How does a protein grip a surface whose middle offers little more than methyl groups and backbone, while charged side chains stand around its rim? That is the problem posed by this largely helical site on odorant binding protein 3 from Delphacidae, the planthoppers. All the structures and outcomes we will discuss are computed: plausible predictions, but untested by experiment.

Here is the target: MKASAAITLVFLSLAVFHCSEAKLDKAKKEAAIKKCQAETQATDEDVMKVRKEHIVPDSEEGKCFIACGFNSYDMLKDNRINLEGVNAFFEKLYDEQDKRDIAIKAAASCAATETVSGLNECHYAAKYFACMQRHPDFAKMKDDFDI

And here is our starting minibinder, 93 residues long: SEAELRKTRDAVIQSMQLVKENPQSSTYAEVVLDIIRKLKQDLLENGDLQSQLGKDLLALILDAEKELEVTLPRVREENAARRAAGGKIRIDD

In silico complex, binder last:
Amino acid sequence: MKASAAITLVFLSLAVFHCSEAKLDKAKKEAAIKKCQAETQATDEDVMKVRKEHIVPDSEEGKCFIACGFNSYDMLKDNRINLEGVNAFFEKLYDEQDKRDIAIKAAASCAATETVSGLNECHYAAKYFACMQRHPDFAKMKDDFDI
Amino acid sequence: SEAELRKTRDAVIQSMQLVKENPQSSTYAEVVLDIIRKLKQDLLENGDLQSQLGKDLLALILDAEKELEVTLPRVREENAARRAAGGKIRIDD
């Protein structure tokens, strides 16, 4: 009985650790979306365009909603993409190494090609988001990105 | 067009800065090298090489390509040595 209980506790601890590190918390994601919508005053239509249609809204508020979302995951720093934050995000979003590799390469490519000159944070975030969504390999994986 | 050449120049500069800021990333060096080679091909096939801006851009691209062709294998070797010594494996290795 004592040995059985000890083995069970160790097994449960390993299982919890493995599962809890694999994916983003859905409740925390929804809370961040709600907070960002409130902060930016993005409309429900703006939020739907980003989350479901994967396109940049026309409004400033919608663009700032994207920036707020990126800031919630530490993806922006000094008006630039923080690739350390992006890497950490995708490491938690995808279980599969091949999907992580695609996402990180797409993020690096967009960080390299999307210039920040003359842009505020909201507009830069929007350009980066659009670049990611049109990336040929990443576009096939957009099912879970901001849903 | 001249606007497109300036945009390409700015992208090359920003791309090389990304590699410089991430000296341990073989993934970023590889991605940027692929971008540089695609920009070279596009400029040679479709670009205005008669203008001074076009000539200067080609020189910049060729210099960037040469630098990355040295950088990428060096970073890969350094990362392999670090892994062999038991160091942390980065997701962008």

From the binder's first helix, Gln14 and Ser15 hydrogen-bond to the target's backbone around Ala112, Leu18 rests on its Leu83 and Ala112, and Glu21 pairs with its Arg80. From the second helix, Thr27, Tyr28, Val31 and Ile35 lie along the target's stretch from Lys105 to Thr113. A binder loop adds Ile91. Every swap is in the binder, and each candidate is compared with the best design so far.

We begin with Tyr28→Trp, which ranks far lower than the start. The tyrosine, on the second helix, leans on the target's Leu83 and Ala108 and hydrogen-bonds to its Asn87. With tryptophan, the calculation finds no reliable placement for the binder. The larger ring may simply not fit.

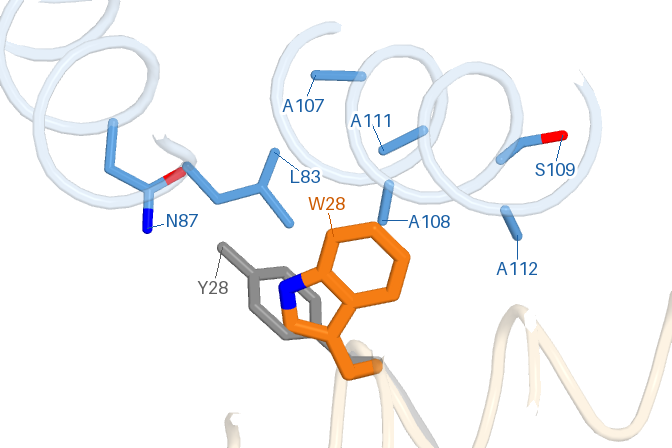
Tyr28→Trp is overlaid on the earlier pose near target Leu83, Asn87 and Ala108, with the old side chain gray, the new one orange and target residues blue. Each close-up shows one of several predicted models, with close polar atoms joined by dashes; the text follows the consensus of the predictions, so the two can differ.

Next comes Glu30→Asp, and it scores about level with the start. This second-helix glutamate only grazes the target's Lys105, and the shorter aspartate makes no lasting contact. Although binder Leu18 picks up target Ala111, there is no net benefit, and we keep glutamate.

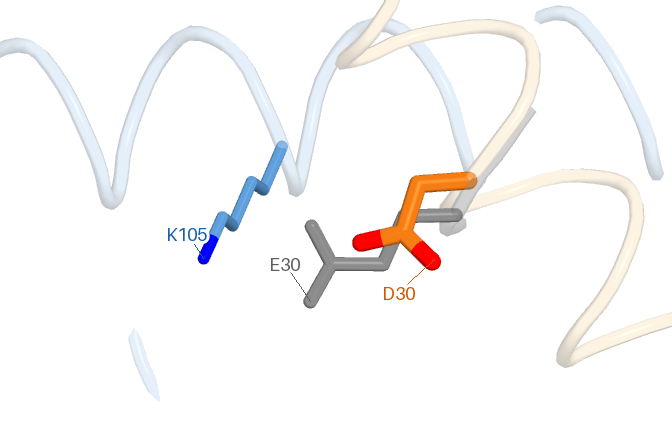
Glu30→Asp appears beside the target's Lys105.

Gln14→Arg is strongly disfavored by the calculation. From the first helix, the glutamine hydrogen-bonds to the backbone of target Ala111, Ala112 and Glu114. Arginine leaves the binder's position uncertain. Its long, charged side chain is probably a poor substitute for a neutral amide so close to the backbone.

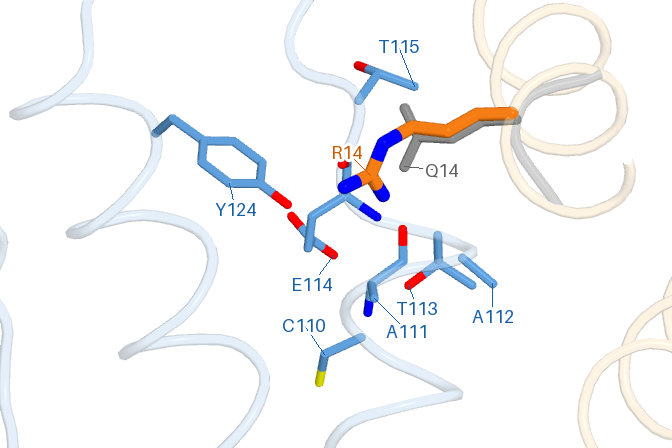
Gln14→Arg is laid onto the earlier pose by target Ala111, Ala112, Glu114 and Thr115.

With Glu21→Gln, predicted affinity decreases sharply. The glutamate, further along the first helix, forms a salt bridge with the target's Arg80. Glutamine has nearly the same shape but is neutral, and no convincing complex emerges, which suggests that the charge itself matters.

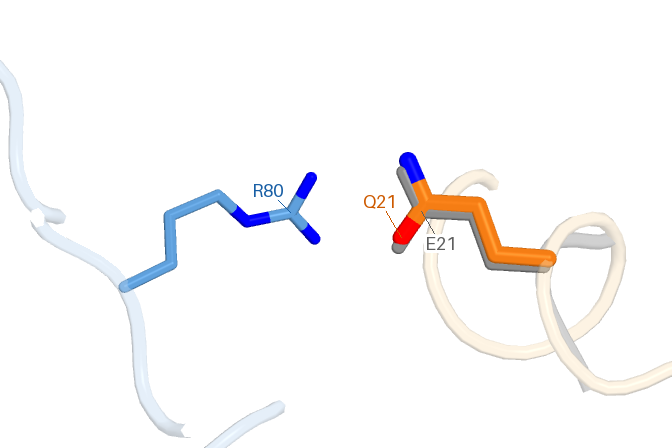
Glu21→Gln is superimposed on the earlier pose next to target Arg80.

The candidate with Glu30→Arg scores far below the start. The glutamate's glancing contact with target Lys105 hardly explains so large a fall, and the variant has no dependable pose to inspect. One possibility is repulsion between the arginine and that lysine.

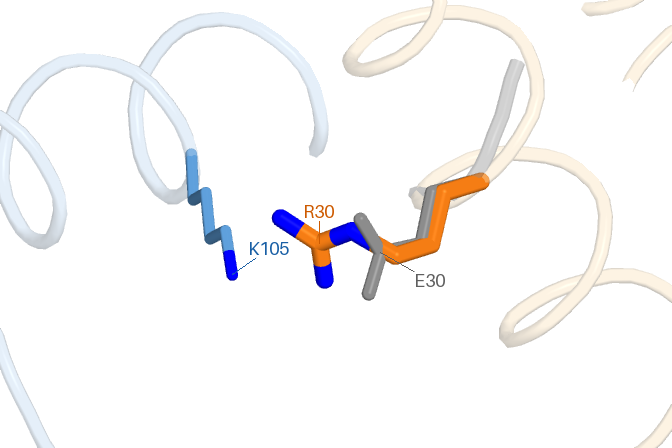
Glu30→Arg is placed on the earlier pose beside target Lys105.

Ile35→Phe leaves the ranking essentially unchanged. On the second helix, isoleucine touches the target's Ser109 and Thr113, whereas phenylalanine touches Ala112 and Thr113, and binder Ser15 also settles against that alanine. This looks like an even trade at a position with some room. Isoleucine stays.

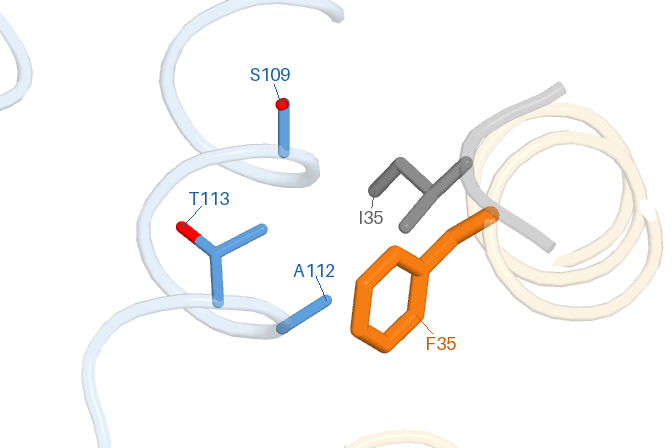
Ile35→Phe is shown with target Ser109, Ala112 and Thr113.

Now take Val31→Thr, which is predicted to bind much worse. The valine sits on the second helix against the target's Lys105, Ala108 and Ser109. Threonine replaces a methyl with a hydroxyl, and the binder can no longer be placed with confidence. Since size hardly changes, the likely cost is stripping water from a polar group without giving it a partner.

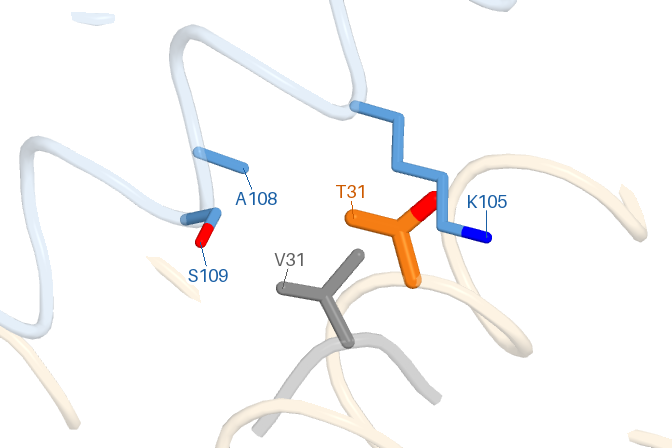
Val31→Thr faces target Lys105, Ala108 and Ser109.

Glu2→Leu ranks lower than the start. This residue, at the beginning of the first helix, has no persistent contact with the target, yet the leucine variant yields no trustworthy pose. The contacts do not explain this result.

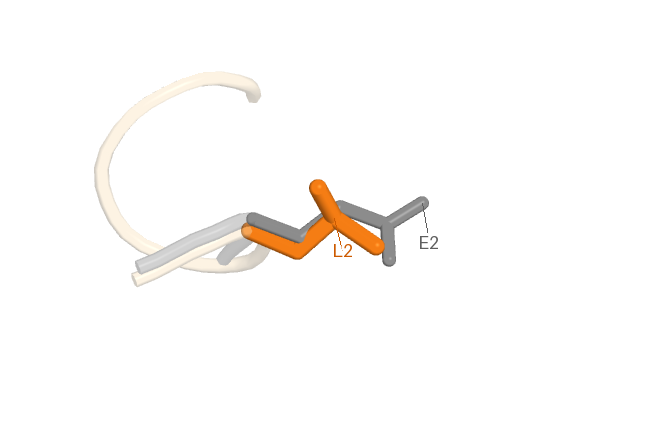
Glu2→Leu is overlaid on the earlier pose, with no target residue near enough to draw.

When we make Ile91→Thr, predicted affinity decreases steeply. The binder's loop isoleucine nestles against the target's Asn87, Glu91, Arg100 and Ile104. With the smaller, more polar threonine, the docking becomes uncertain, so the loop seems to need a substantial hydrophobic side chain here.

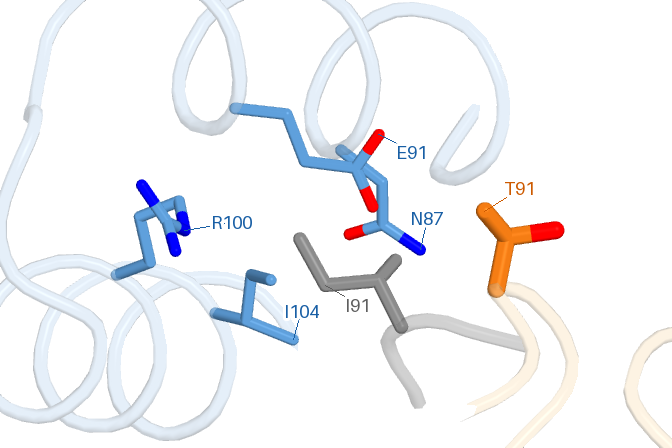
The binder's Ile91→Thr is seen among target Asn87, Glu91, Arg100 and Ile104.

Glu21→Arg scores far below the start. It replaces the salt-bridge partner of the target's Arg80 with another positive charge, and no well-defined complex results. Repulsion is plausible, but neutral glutamine also fares badly, so losing the negative charge may be enough.

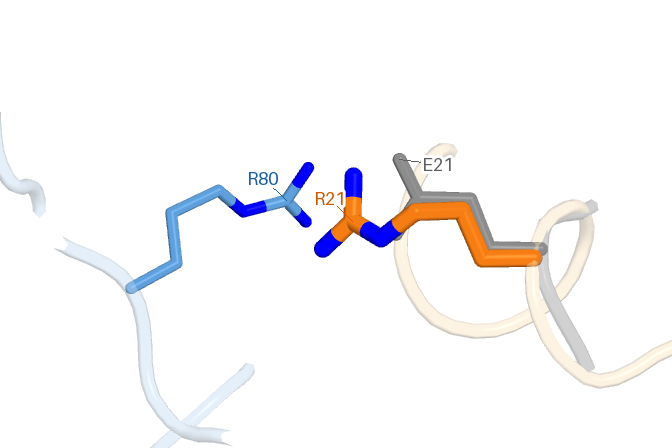
Glu21→Arg is set onto the earlier pose opposite target Arg80.

Gln14→Asn is predicted to bind better, and becomes the best design so far. One methylene shorter, the amide keeps its hydrogen bonds to the backbone of target Ala111 and Ala112, lets go of Glu114 and Thr115, and gains a hydrogen bond to the target's Arg80. It may be better sized to link that arginine with the neighboring helix.

The surroundings shift too. Binder Leu18 trades target Leu83 for Ala111, binder Asn22 and Thr27 reach target Leu83 and Ile104 respectively, and binder Tyr28 loses its hydrogen bond to target Asn87.

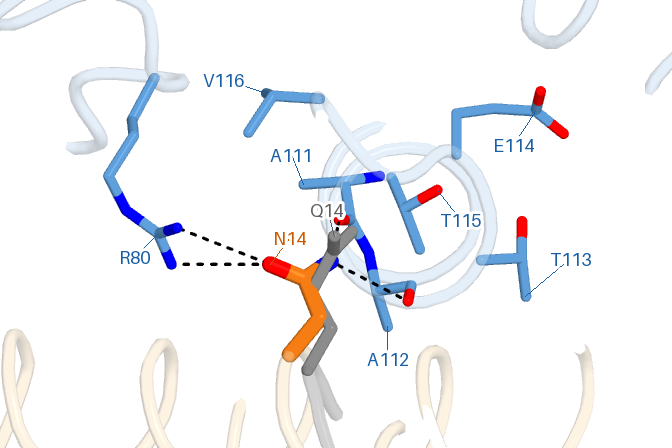
Gln14→Asn is drawn with target Arg80, Ala111, Ala112, Glu114 and Thr115.

Carrying Asn14 forward, we try Asn22→Ile, and the calculation strongly disfavors it. The asparagine, in a binder loop, lies against the target's Leu83. A hydrophobic replacement might seem a natural match, but it gives no reliable pose. Perhaps the loop needs a backbone shape that asparagine adopts more readily than branched isoleucine.

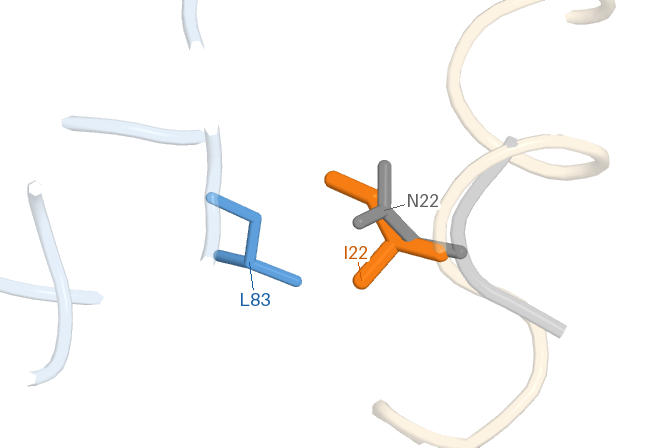
Asn22→Ile is laid onto the earlier pose near target Leu83.

Glu30→Asp, now in the Asn14 background, ranks about even with the best design so far. Here the glutamate forms a salt bridge with target Lys105, which aspartate gives up. Meanwhile binder Leu18 regains target Leu83 and binder Tyr28 its hydrogen bond to target Asn87, while binder Asn22 and Thr27 lose their new contacts. These changes may cancel, or the bridge may be worth little. We keep glutamate.

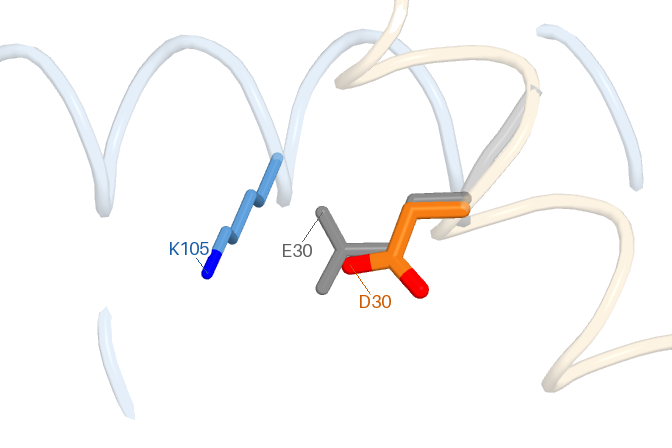
Glu30→Asp is pictured with target Lys105.

With Tyr28→Val, predicted affinity increases greatly, and this candidate becomes the best design so far. Where the tyrosine presses on the target's Leu83 and Ala108, valine only brushes them. But binder Leu18 now contacts both, and binder Gln17 comes against target Arg80. Binder Asn22, Thr27 and Ile91 lose touch with target Leu83, Ile104 and Glu91, respectively.

A reasonable reading is that removing the ring lets the first helix seat more snugly. That would also fit the poor result with the still bulkier tryptophan.

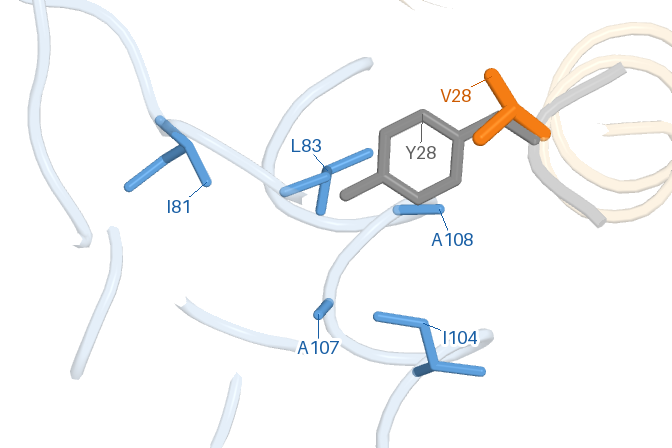
Tyr28→Val is shown near target Leu83, Ile104 and Ala108.

From the design with Asn14 and Val28, the swap Asn14→Tyr ranks far lower. The asparagine hydrogen-bonds to target Arg80 and the backbone of Ala111 and Ala112, and by now touches Thr115. Tyrosine spreads over the target's Arg80, Ala112, Glu114 and Thr115, bonding instead to the Glu114 backbone. Binder Gln17 and Glu21 stop packing against target Arg80, and binder Leu18 leaves target Ala108, as though the ring were wedging the helix away.

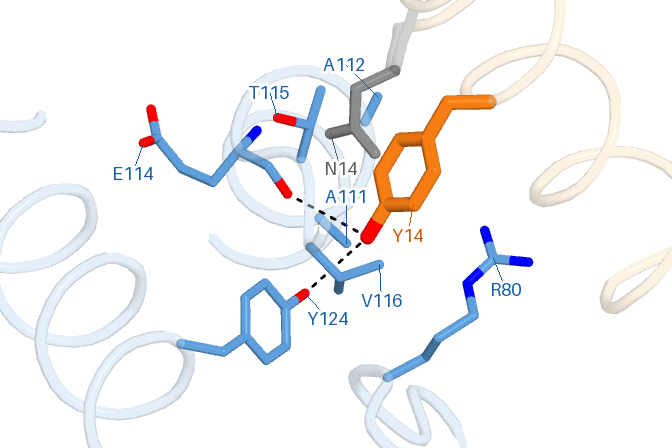
Asn14→Tyr appears among target Arg80, Ala112, Glu114 and Thr115.

Arg90→Pro is favored by the calculation, and joins Asn14 and Val28 in the best design so far. In the binder's loop, arginine scarcely reaches the target's Glu84. Proline rests against it, and so now does binder Ile91. Because proline restricts the backbone, it may hold the loop in a shape suited to this surface.

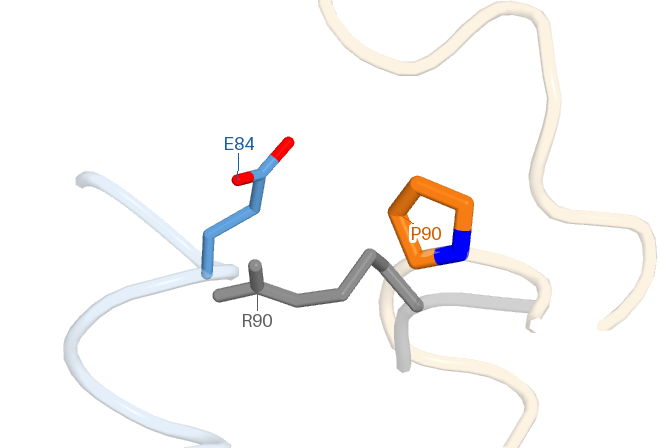
Arg90→Pro is seen next to target Glu84.

Asn14→Trp is predicted to bind far worse than that design. The indole covers the target's Arg80, Ala112, Glu114, Thr115 and Val116, and the residue hydrogen-bonds to the backbone of Ala111 and Glu114. But asparagine's bonds to target Arg80 and Ala112 are gone, and binder Ser15 now touches that alanine without its hydrogen bond. Binder Gln17 and Leu18 also part from target Arg80 and Ala108. Broader coverage apparently cannot repay those losses.

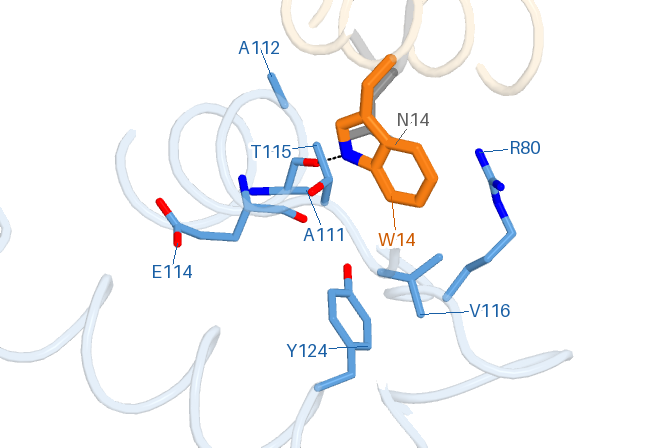
Asn14→Trp is drawn with target Arg80, Ala111, Ala112, Glu114, Thr115 and Val116.

For Val31→Arg, predicted affinity decreases markedly. Valine fits against the target's Lys105, Ala108 and Ser109, while the arginine variant has no credible docked arrangement. Bulk and a positive charge near the lysine could both hurt. Taken with threonine, the result points to a need for a compact nonpolar group.

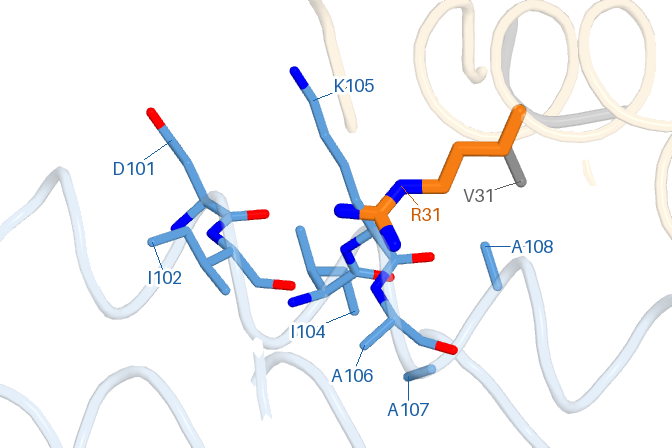
Val31→Arg is superimposed on the earlier pose near target Ile104, Lys105 and Ala108.

Asn14→Tyr, this time with Pro90 present, scores far below the best design so far. The ring again lies across the target's Arg80, Ala112, Glu114 and Thr115, exchanging asparagine's hydrogen bonds for ones to the backbone of target Glu114 and Val116. Binder Ile91 and Asp93 gain backbone hydrogen bonds to target Asn87, but binder Gln17 and Leu18 again lose target Arg80 and Ala108. Those losses recur with every aromatic tried here, suggesting a disturbed first helix.

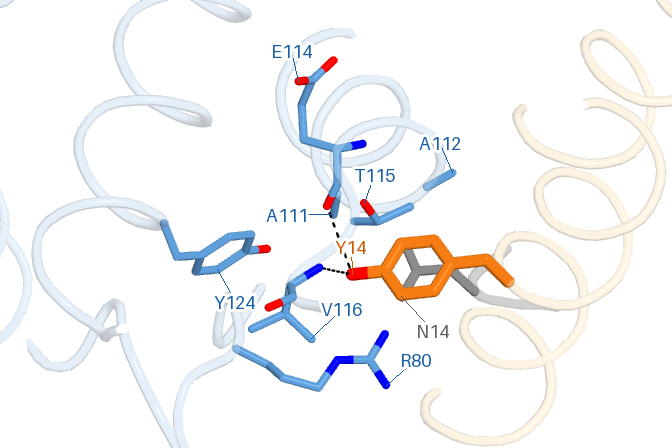
Asn14→Tyr is pictured beside target Arg80, Ala112, Glu114, Thr115 and Val116.

The best design overall, then, is Gln14→Asn + Tyr28→Val + Arg90→Pro. It ranks far higher than the start, and its interface is predicted with confidence.

Here is its sequence: SEAELRKTRDAVINSMQLVKENPQSSTVAEVVLDIIRKLKQDLLENGDLQSQLGKDLLALILDAEKELEVTLPRVREENAARRAAGGKIPIDD

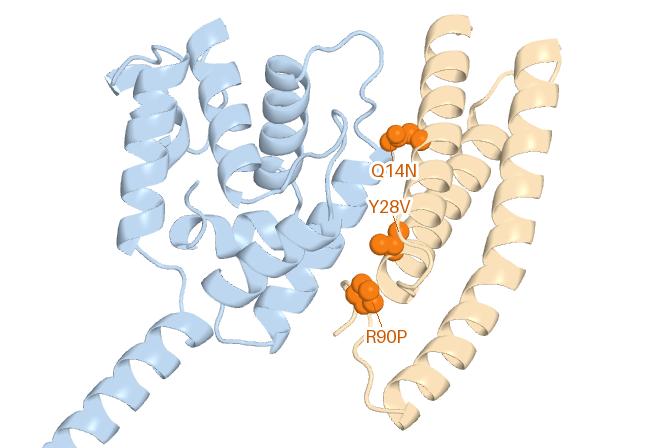
The whole final complex has the target in pale blue and the binder in pale orange, with orange spheres for Gln14→Asn + Tyr28→Val + Arg90→Pro.

So what does this target want from a binder? On the first helix, the predictions favor a short amide at position 14, bonding to the target's Arg80 and the backbone of Ala111 and Ala112, supported by binder Ser15. They favor a negative charge at 21 to pair with that arginine, with Gln17 alongside it, and a leucine at 18 to cover the target's Leu83 and nearby alanines.

On the second helix, they favor compact nonpolar side chains: valine at 31 for direct contact, and valine at 28, apparently to leave room. Position 35 accepts isoleucine or phenylalanine, and position 30 either acid. In the binder's loop, they favor proline at 90 against target Glu84, and a hydrophobic isoleucine at 91 against target Leu83, Glu84 and Ile104.

They disfavor aromatics or arginine at binder position 14, large rings at 28, loss of the negative charge at 21, arginine at 30, and polar replacements at 31 or 91. Hydrophobic swaps at 2 and 22 are also disfavored, for less clear reasons. On this site, the predictions favor modest side chains that make their own contacts while leaving their neighbors room to reach the target.